# Editing a minibinder against flavin reductase

The target is a flavin reductase from Kordiimonadales: MTISAEDFKQGMRRLGGAVNIVTAANEGVWAGLTATAVTSLSAEPPRLLACVNRQGATYDTISRGRKLAVNVLGVHHKDLAMRFAGMNGEPEDERFDGGDWSADTGCAPVLKDALVSFACDVENIMDVGSHGIVIGSIRSINVASGNPITPLCYVDGSWAQLTELL

The starting binder has 81 residues: SSDEEARIRLANLMTEAIEALKNGKADEFLEKHGYKSMESAAQDFFEAVDFLAQHSEDGEVTDEELLKLKEELQKEYDKSQ

Predicted starting complex, target first:
């Protein structure tokens, strides 16, 4: 009748994804979390979405401040991704002590050396049980210079990197 | 592995938080670990549990054990309110 937690996890591990840090701001207070549940929604108008756990400080900050950013990570950001996933056992307000963050007035913080950062206004939040689907209207995009790039991924239970096919 | 170390660290923190709540020692826990409130500590732990449960491989500390600790912590926190 229902999918077991084990079957769900085994399936989702294969889905995998590029690793991001979703950040938010409300009146100068920052929050952020590591996430893979981010995708392009539309080009015209330019939109993305992120699925965010409603029980966390990042969701609260998104809801109140109506600002978010998506920061796409490279393999050199693995330790930062672990920090923003809460894996270091450090208080959430210490998360931004790692990484080089900046925010324009009234915007969510962006990671200066992200592979790309998307600064957004929250257009809509659809609460769906434990998570909210946050729709972001993209206001600015900052793409890191240089090639090649090496995106950080999490797939099949492991931190991973992408390599091109030959 | 770094994920396995994270699981152990998280389980130990949640266990300590649960015991602190049961014994009326939340302030000591918060000061020791640098959290502003039990609410913010729990939010941080639950975000980590959700990431590990969705993505990482089980280790010495399993997803079931982390989720059980999450449920127990929520219960003890609710009692303390």
């Amino acid at each position: 009748m229902t999918i077991s937690a084990e079957d769900f996890k085994q399936g989702m591990r294969r889905l995998g994804g590029a690793v991001n840090i979703v950040t938010a701001a409300n009146e100068g207070v920052w929050a952020g979390l590591t996430a893979t549940a981010v995708t392009s929604l539309s080009a015209e108008p330019p939109r993305l979405l992120a699925c965010v756990n409603r029980q966390g400080a990042t969701y609260d900050t998104i809801s109140r401040g109506r600002k978010l950013a998506v920061n796409v990570l490279g393999v050199h950001h693995k330790d930062l991704a672990m920090r923003f996933a809460g894996m270091n056992g450090e208080p959430e307000d210490e998360r931004f002590d790692g990484g080089d963050w900046s925010a324009d007035t009234g915007c969510a913080p962006v990671l200066k050396d992200a592979l790309v950062s998307f600064a957004c206004d929250v257009e809509n939040i659809m609460d769906v049980g434990s998570h909210g689907i946050v729709i972001g209207s993209i206001r600015s995009i900052n793409v890191a210079s240089g090639n090649p790039i090496t995106p950080l991924c999490y797939v099949d239970g492991s931190w991973a990197q992408l390599t091109e096919l030959l | 592995s770094s994920d396995e170390e994270a699981r152990i660290r998280l389980a130990n923190l949640m266990t300590e938080a649960i015991e602190a709540l049961k014994n009326g020692k939340a302030d000591e826990f918060l000061e020791k670990h640098g959290y502003k409130s039990m609410e913010s500590a729990a939010q941080d732990f639950f975000e980590a549990v959700d990431f590990l449960a969705q993505h990482s491989e089980d280790g010495e500390v399993t997803d079931e054990e982390l989720l059980k600790l999450k449920e127990e912590l929520q219960k003890e926190y609710d009692k303390s309110q």

The site centres on the target's Met87, Tyr154 and Trp159 and its loop from Gly86 to Pro91. Charged target residues lie nearby, including Lys9, Arg13, Lys78, Glu92 and Arg95. The binder engages this surface mainly through helices 1 and 3.

All structures and effects described here come from computation, not measurement. Each mutant is compared with the parent sequence, the best design up to that point. Residues belong to the binder unless assigned to the target.

## 1. His33Phe

His33, in helix 2, only grazes target Pro91. The mutant ranks level with the parent sequence and is set aside. Phenylalanine makes equally little contact, suggesting that this position is peripheral.

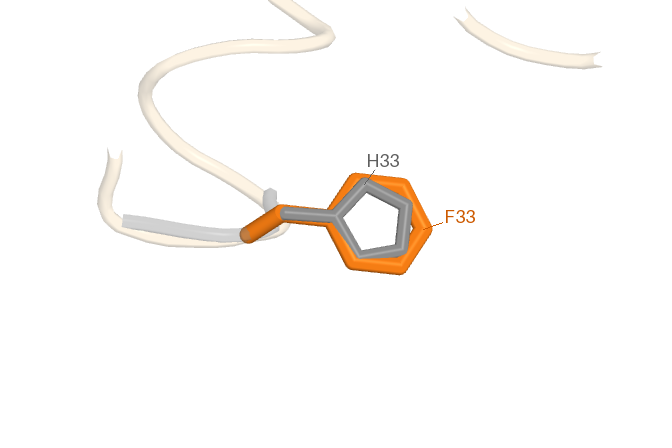
His33Phe, with the old side chain gray and the new one orange; target residues, blue elsewhere, are too distant to appear. Here and below, any dashes link polar atoms that lie close in one sampled model; the discussion ignores those that don't recur across predictions.

## 2. Asp44Arg

Asp44, in helix 3, rests against target Glu92. Predicted binding is essentially unchanged, so the parent sequence stays. Arginine lies against both Glu92 and Arg95 of the target, perhaps exchanging one charge repulsion for another.

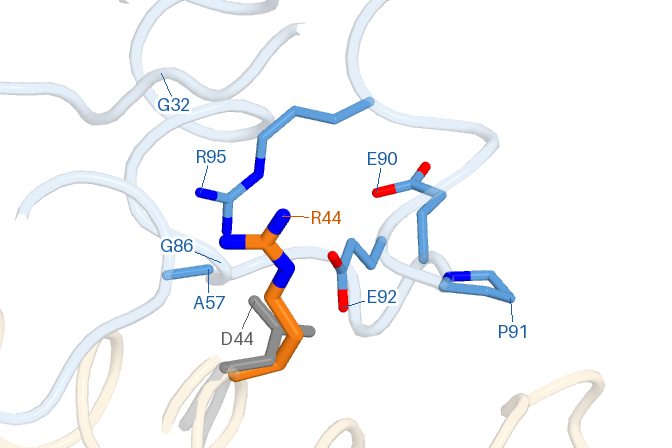
Asp44Arg near target Glu92 and Arg95.

## 3. Ser2Val and Arg7Glu

In helix 1, Ser2 hydrogen-bonds to target Lys78 and touches target Met82, while Arg7 sits near the similarly charged target Lys9. This mutant is predicted to bind worse. Val2 keeps only the methionine contact, Glu7 finds no stable partner, and Asp3 loses its hydrogen bond to target Trp159. The lost bonds may outweigh any relief of repulsion.

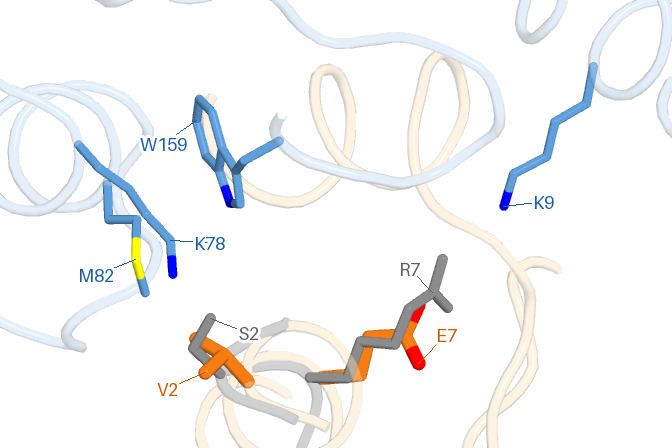
Ser2Val and Arg7Glu with target Lys9, Lys78, Met82 and Trp159.

## 4. Gln43Leu and Asp58Glu

Gln43, in helix 3, touches target Gly56 and Ala57 and hydrogen-bonds to target Asp60; the loop residue Asp58 brushes target Lys9. The ranking hardly moves, and neither edit is kept. Leu43 lies against target Gln55 and Gly56, possibly offsetting the lost bond, while Glu58 remains marginal.

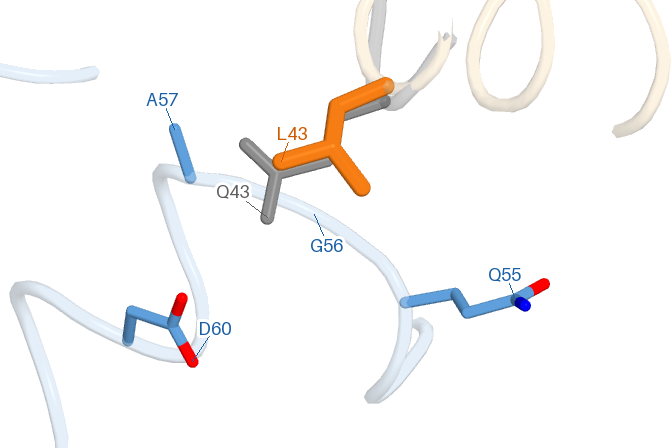
Gln43Leu with target Gln55, Gly56, Ala57 and Asp60.

## 5. Ala48Gly and Ala53Glu

In helix 3, Ala48 sits against target Gly86, and Ala53 scarcely reaches target Lys9. Expected affinity stays about the same, and the parent sequence is retained. Gly48 forms a backbone hydrogen bond with target Ala85, but Gln43 and Glu47 lose hydrogen bonds, so the changes may cancel. Glu53 forms no salt bridge.

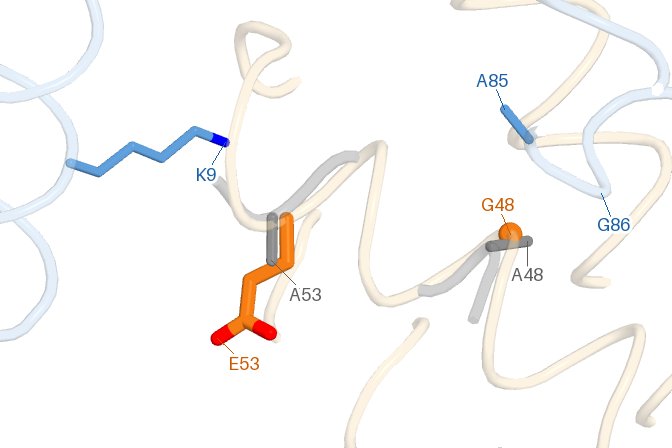
Ala48Gly and Ala53Glu with target Lys9, Ala85 and Gly86.

## 6. Asp44Thr

Asp44 places an acidic side chain against target Glu92. With threonine, the design is predicted to bind better and becomes the parent sequence. Thr44 touches the target only lightly, but Ala48 gains a backbone hydrogen bond to target Ala85 and contact with target Met87. A small neutral residue may let helix 3 settle beside a surface bearing both charges.

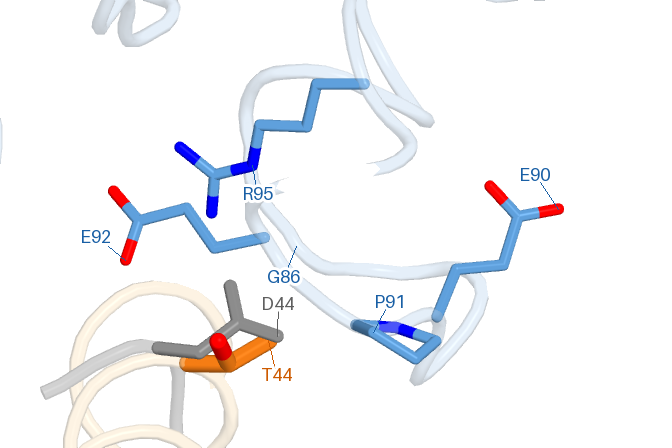
Asp44Thr with target Gly86, Glu90, Glu92 and Arg95.

## 7. Leu13Gly and Phe51Lys

Leu13, in helix 1, touches target Gly89, and Phe51, in helix 3, nestles among target Met87, Tyr154 and Trp159. The mutant ranks far lower. The binder shifts, Gly13 has no lasting contact, and Lys51 meets target Ala85 and Met87 but neither aromatic ring. Placing a charge in this hydrophobic patch is a likely cause, although glycine may also destabilize helix 1.

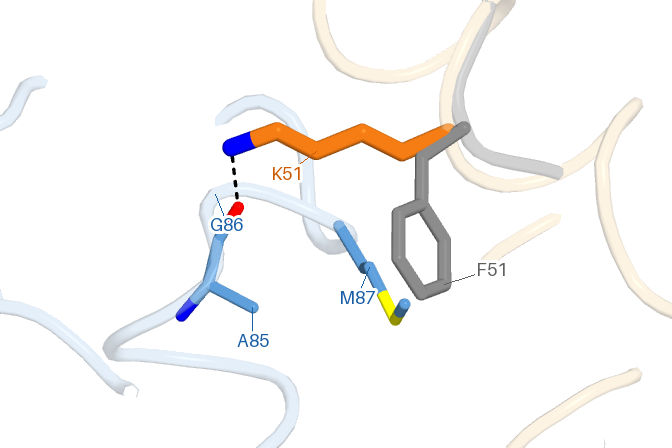
Phe51Lys with target Ala85, Gly86 and Met87, the old binder superimposed on the new pose.

## 8. Thr44Lys and His55Arg

Thr44 skims target Glu92 and Arg95, while His55, also in helix 3, leans on target Tyr154. Together the edits are predicted to weaken binding. Arg55 keeps the tyrosine contact and hydrogen-bonds to target Thr36, but Lys44 approaches the positive target Arg95, and Ala48 loses its backbone bond. Helix 3 may sit less well, though neither edit is tested alone.

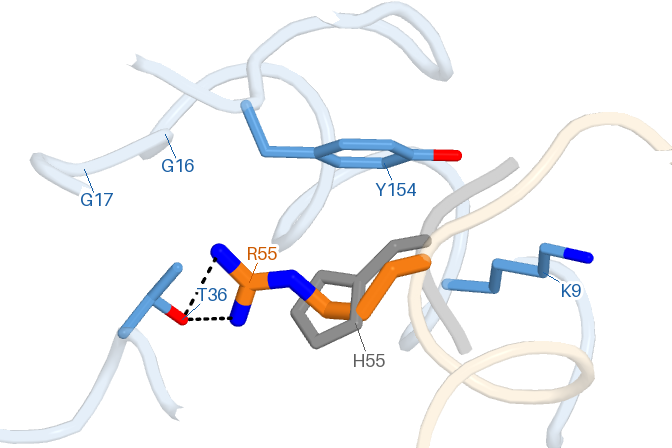
His55Arg with target Lys9, Thr36 and Tyr154.

## 9. Ser56Trp

Ser56, in the loop after helix 3, makes backbone hydrogen bonds to target Lys9 and Arg13. The edit is expected to reduce affinity sharply. Tryptophan reaches target Met87, Tyr154 and Trp159, yet Ser2 and Ala48 lose their hydrogen bonds. Its bulk may disturb an already occupied patch, so added local contact need not help the whole interface.

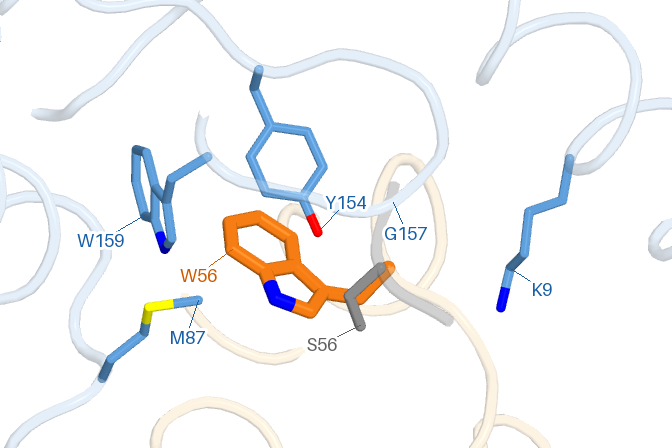
Ser56Trp with target Lys9, Met87, Tyr154 and Trp159.

## 10. Ala6Lys

Ala6, in helix 1, lies against target Met87. Predicted binding is far worse. The binder cannot be placed reliably, so its new contacts are unknown. A long, charged side chain probably does not fit where a methyl group met the methionine.

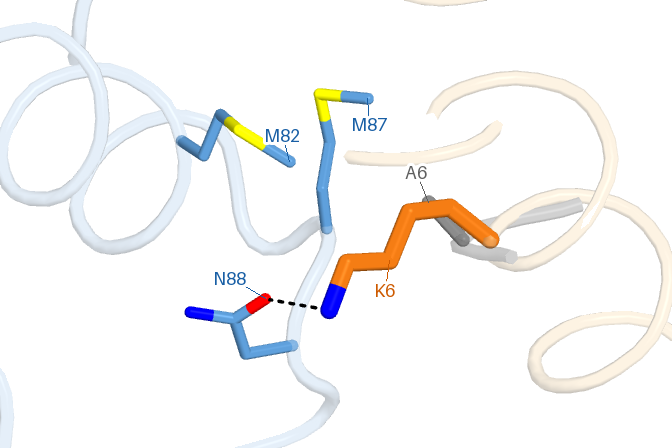
Ala6Lys with target Met82, Met87 and Asn88.

## 11. Leu52Arg and Gln54Asn

In helix 3, Leu52 contacts target Met87 and makes a backbone hydrogen bond to target Lys9, which Gln54 just reaches. This mutant ranks far below the parent sequence. No trustworthy arrangement of the complex emerges. Burying arginine beside the methionine is a plausible cause, but the edits cannot be separated.

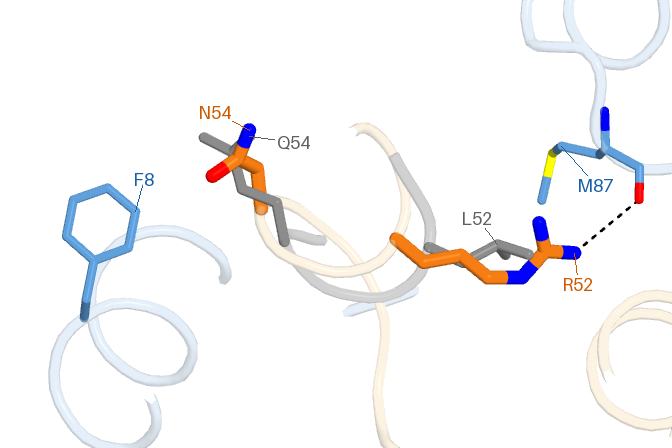
Leu52Arg and Gln54Asn with target Phe8 and Met87.

## 12. Asp63Ala

Asp63, in helix 4, forms a salt bridge with target Lys9. Alanine is predicted to weaken binding. It still touches the lysine but cannot pair with its charge, which suggests that the carboxylate matters here.

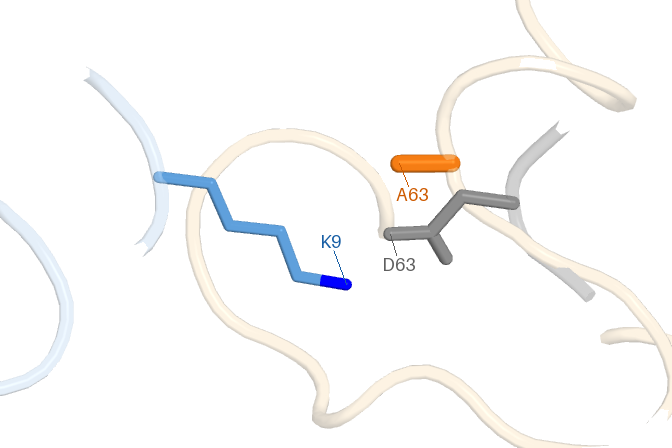
Asp63Ala beside target Lys9.

## 13. Lys36Ser and Leu52Phe

The loop residue Lys36 has only glancing contact with target Asp93, and Leu52 rests on target Met87. The pair ranks lower. Ser36 has no steady partner; Phe52 preserves the leucine's contacts, but Ser2 and Ala48 lose hydrogen bonds. The larger ring may displace the helices, or the lysine's charge may be missed.

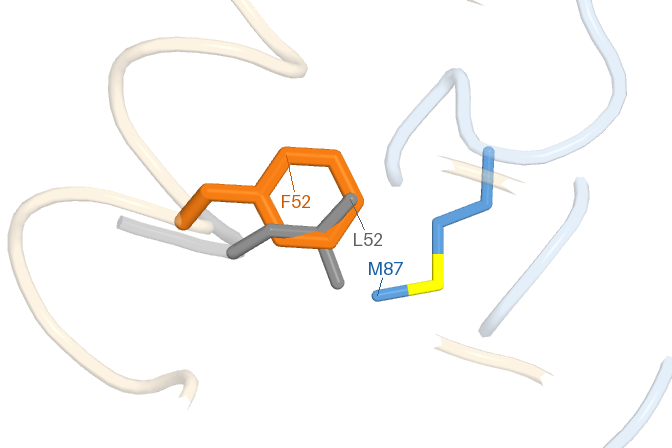
Leu52Phe beside target Met87.

## 14. Leu10Ile and Gln43Tyr

Leu10, in helix 1, grazes target Gly86, and Gln43 now only brushes target Gly56 and Ala57. These edits are expected to enhance affinity, and both enter the parent sequence. Ile10 reaches target Met87, while Tyr43 lies against target Gln55. Firmer packing at either position could account for the gain.

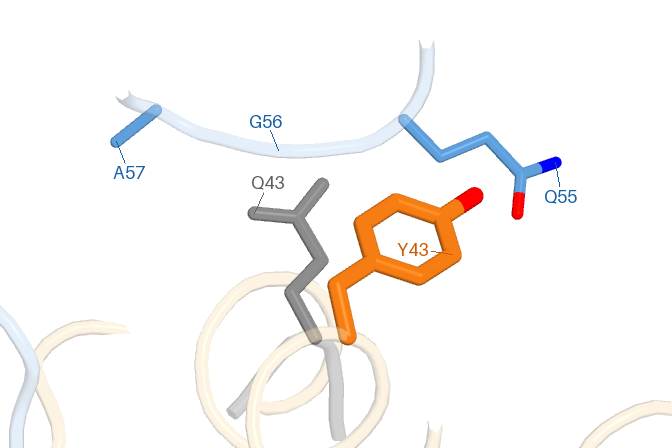
Gln43Tyr with target Gln55, Gly56 and Ala57.

## 15. Ala6Val and Gln54Asp

Ala6 touches target Met87, and Gln54 lies at the fringe of target Phe8, Lys9 and Arg13. The mutant is predicted to bind much worse. Val6 keeps the methionine contact and Asp54 stays peripheral, but Ser2 disengages and Asp3 loses its bond to target Trp159. Crowding at position 6 would agree with mutant 10, though Asp54 may contribute.

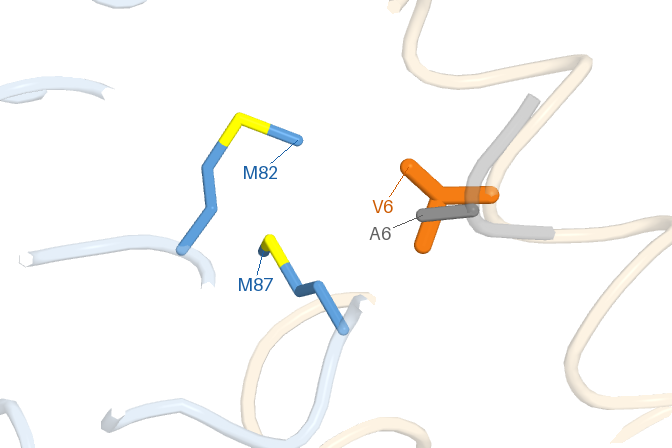
Ala6Val with target Met82 and Met87.

## 16. Ser2Tyr and Thr44Tyr

Ser2 hydrogen-bonds to target Lys78, and Thr44 lightly meets target Gly86, Glu90, Glu92 and Arg95. The ranking falls steeply. Tyr2 touches target Lys78 and Met82 without the hydrogen bond, and Tyr44 presses on target Glu92 and Arg95. Either ring may be too bulky for its position.

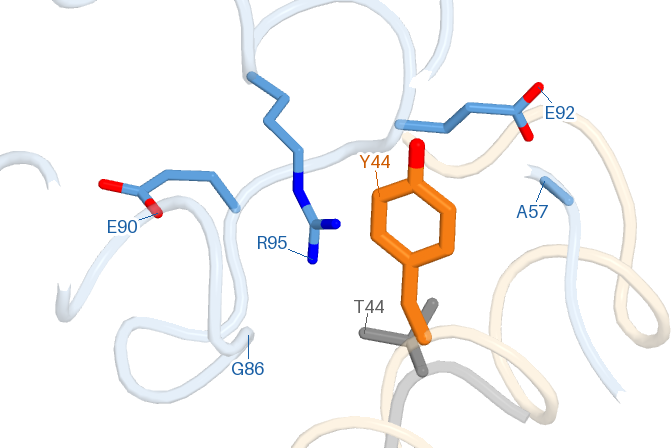
Thr44Tyr with target Gly86, Glu90, Glu92 and Arg95.

## 17. Tyr35Gln and Thr44Tyr

The loop residue Tyr35 hydrogen-bonds to the backbone of target Gly89 and rests on target Pro91; Thr44 has the same light contacts as before. A large loss of affinity is predicted. Gln35 keeps only the proline contact, and Tyr44 again meets target Glu92 and Arg95. Its presence in both this mutant and the previous one makes Tyr44 suspect, without isolating its effect.

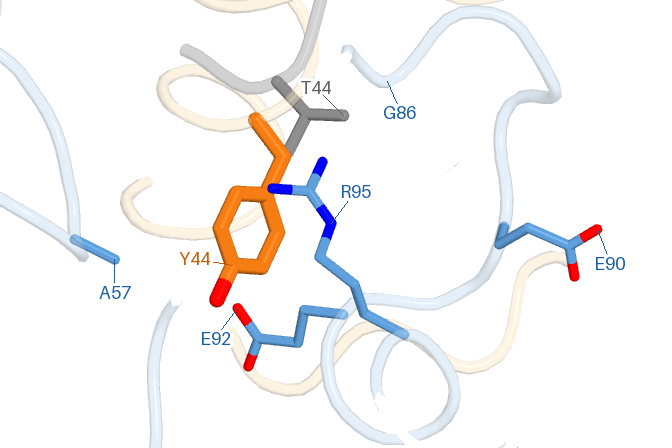
Thr44Tyr near target Ala57, Glu92 and Arg95.

## 18. Ser2Asp and Glu47Asp

Ser2 contacts target Lys78 and Met82, while Glu47, in helix 3, pairs with target Arg95 but lies near the negative target Glu92. The mutant ranks higher, and both edits are kept. Asp2 forms a salt bridge with the lysine. The shorter Asp47 retains its bridge, touches target Leu33 and no longer crowds the glutamate. Better charge matching at either site may be responsible.

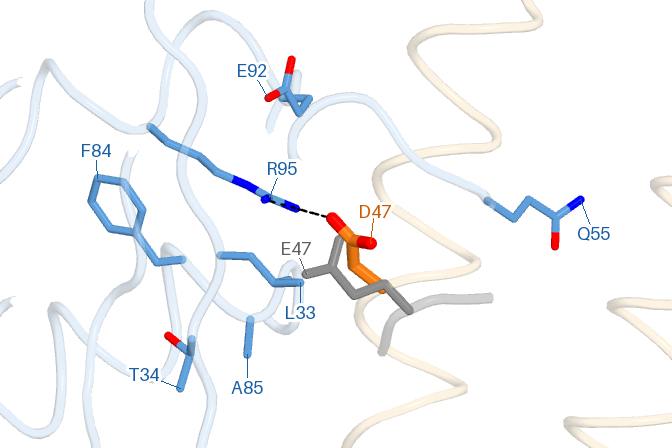
Glu47Asp with target Leu33, Glu92 and Arg95.

## What the target wants from a binder

The best design is mutant 18, which carries Ser2Asp, Leu10Ile, Gln43Tyr, Asp44Thr and Glu47Asp. It ranks far above the start, and its interface is predicted with confidence.

Its sequence is: SDDEEARIRIANLMTEAIEALKNGKADEFLEKHGYKSMESAAYTFFDAVDFLAQHSEDGEVTDEELLKLKEELQKEYDKSQ

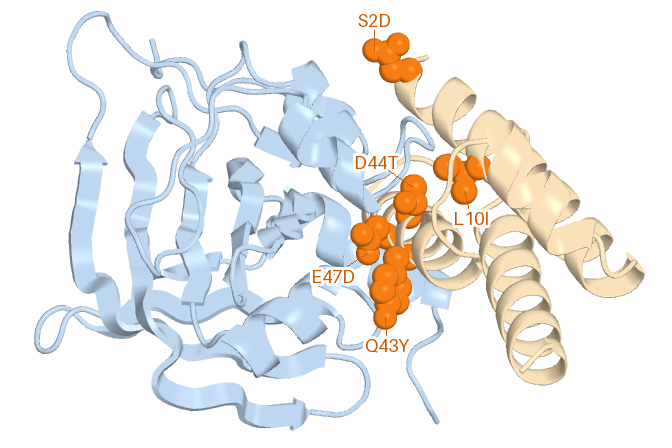
The final complex, with the target pale blue, the binder pale orange and side chains that differ from the start as orange spheres.

The predictions favor a closely fitted hydrophobic centre around target Met87: a small residue at position 6, leucine at 52, and an aromatic ring at 51 that also reaches target Tyr154 and Trp159. Asp3 hydrogen-bonds to those two target residues, while Arg9 and Tyr35 hold the backbone of the target's loop.

Around this centre, they favor acidic side chains at positions 2, 47 and 63, facing target Lys78, Arg95 and Lys9 respectively. Small, neutral threonine is preferred at 44, where in the final model it hydrogen-bonds to the backbone of target Glu90 and Glu92. Ile10 and Tyr43 are supported only as a pair, as are Asp2 and Asp47.

The predictions argue against positive charge at 6, bulk at 56 and removal of the acid at 63. Less directly, the paired edits also caution against charge at 51 or 52 and large rings at 2 or 44.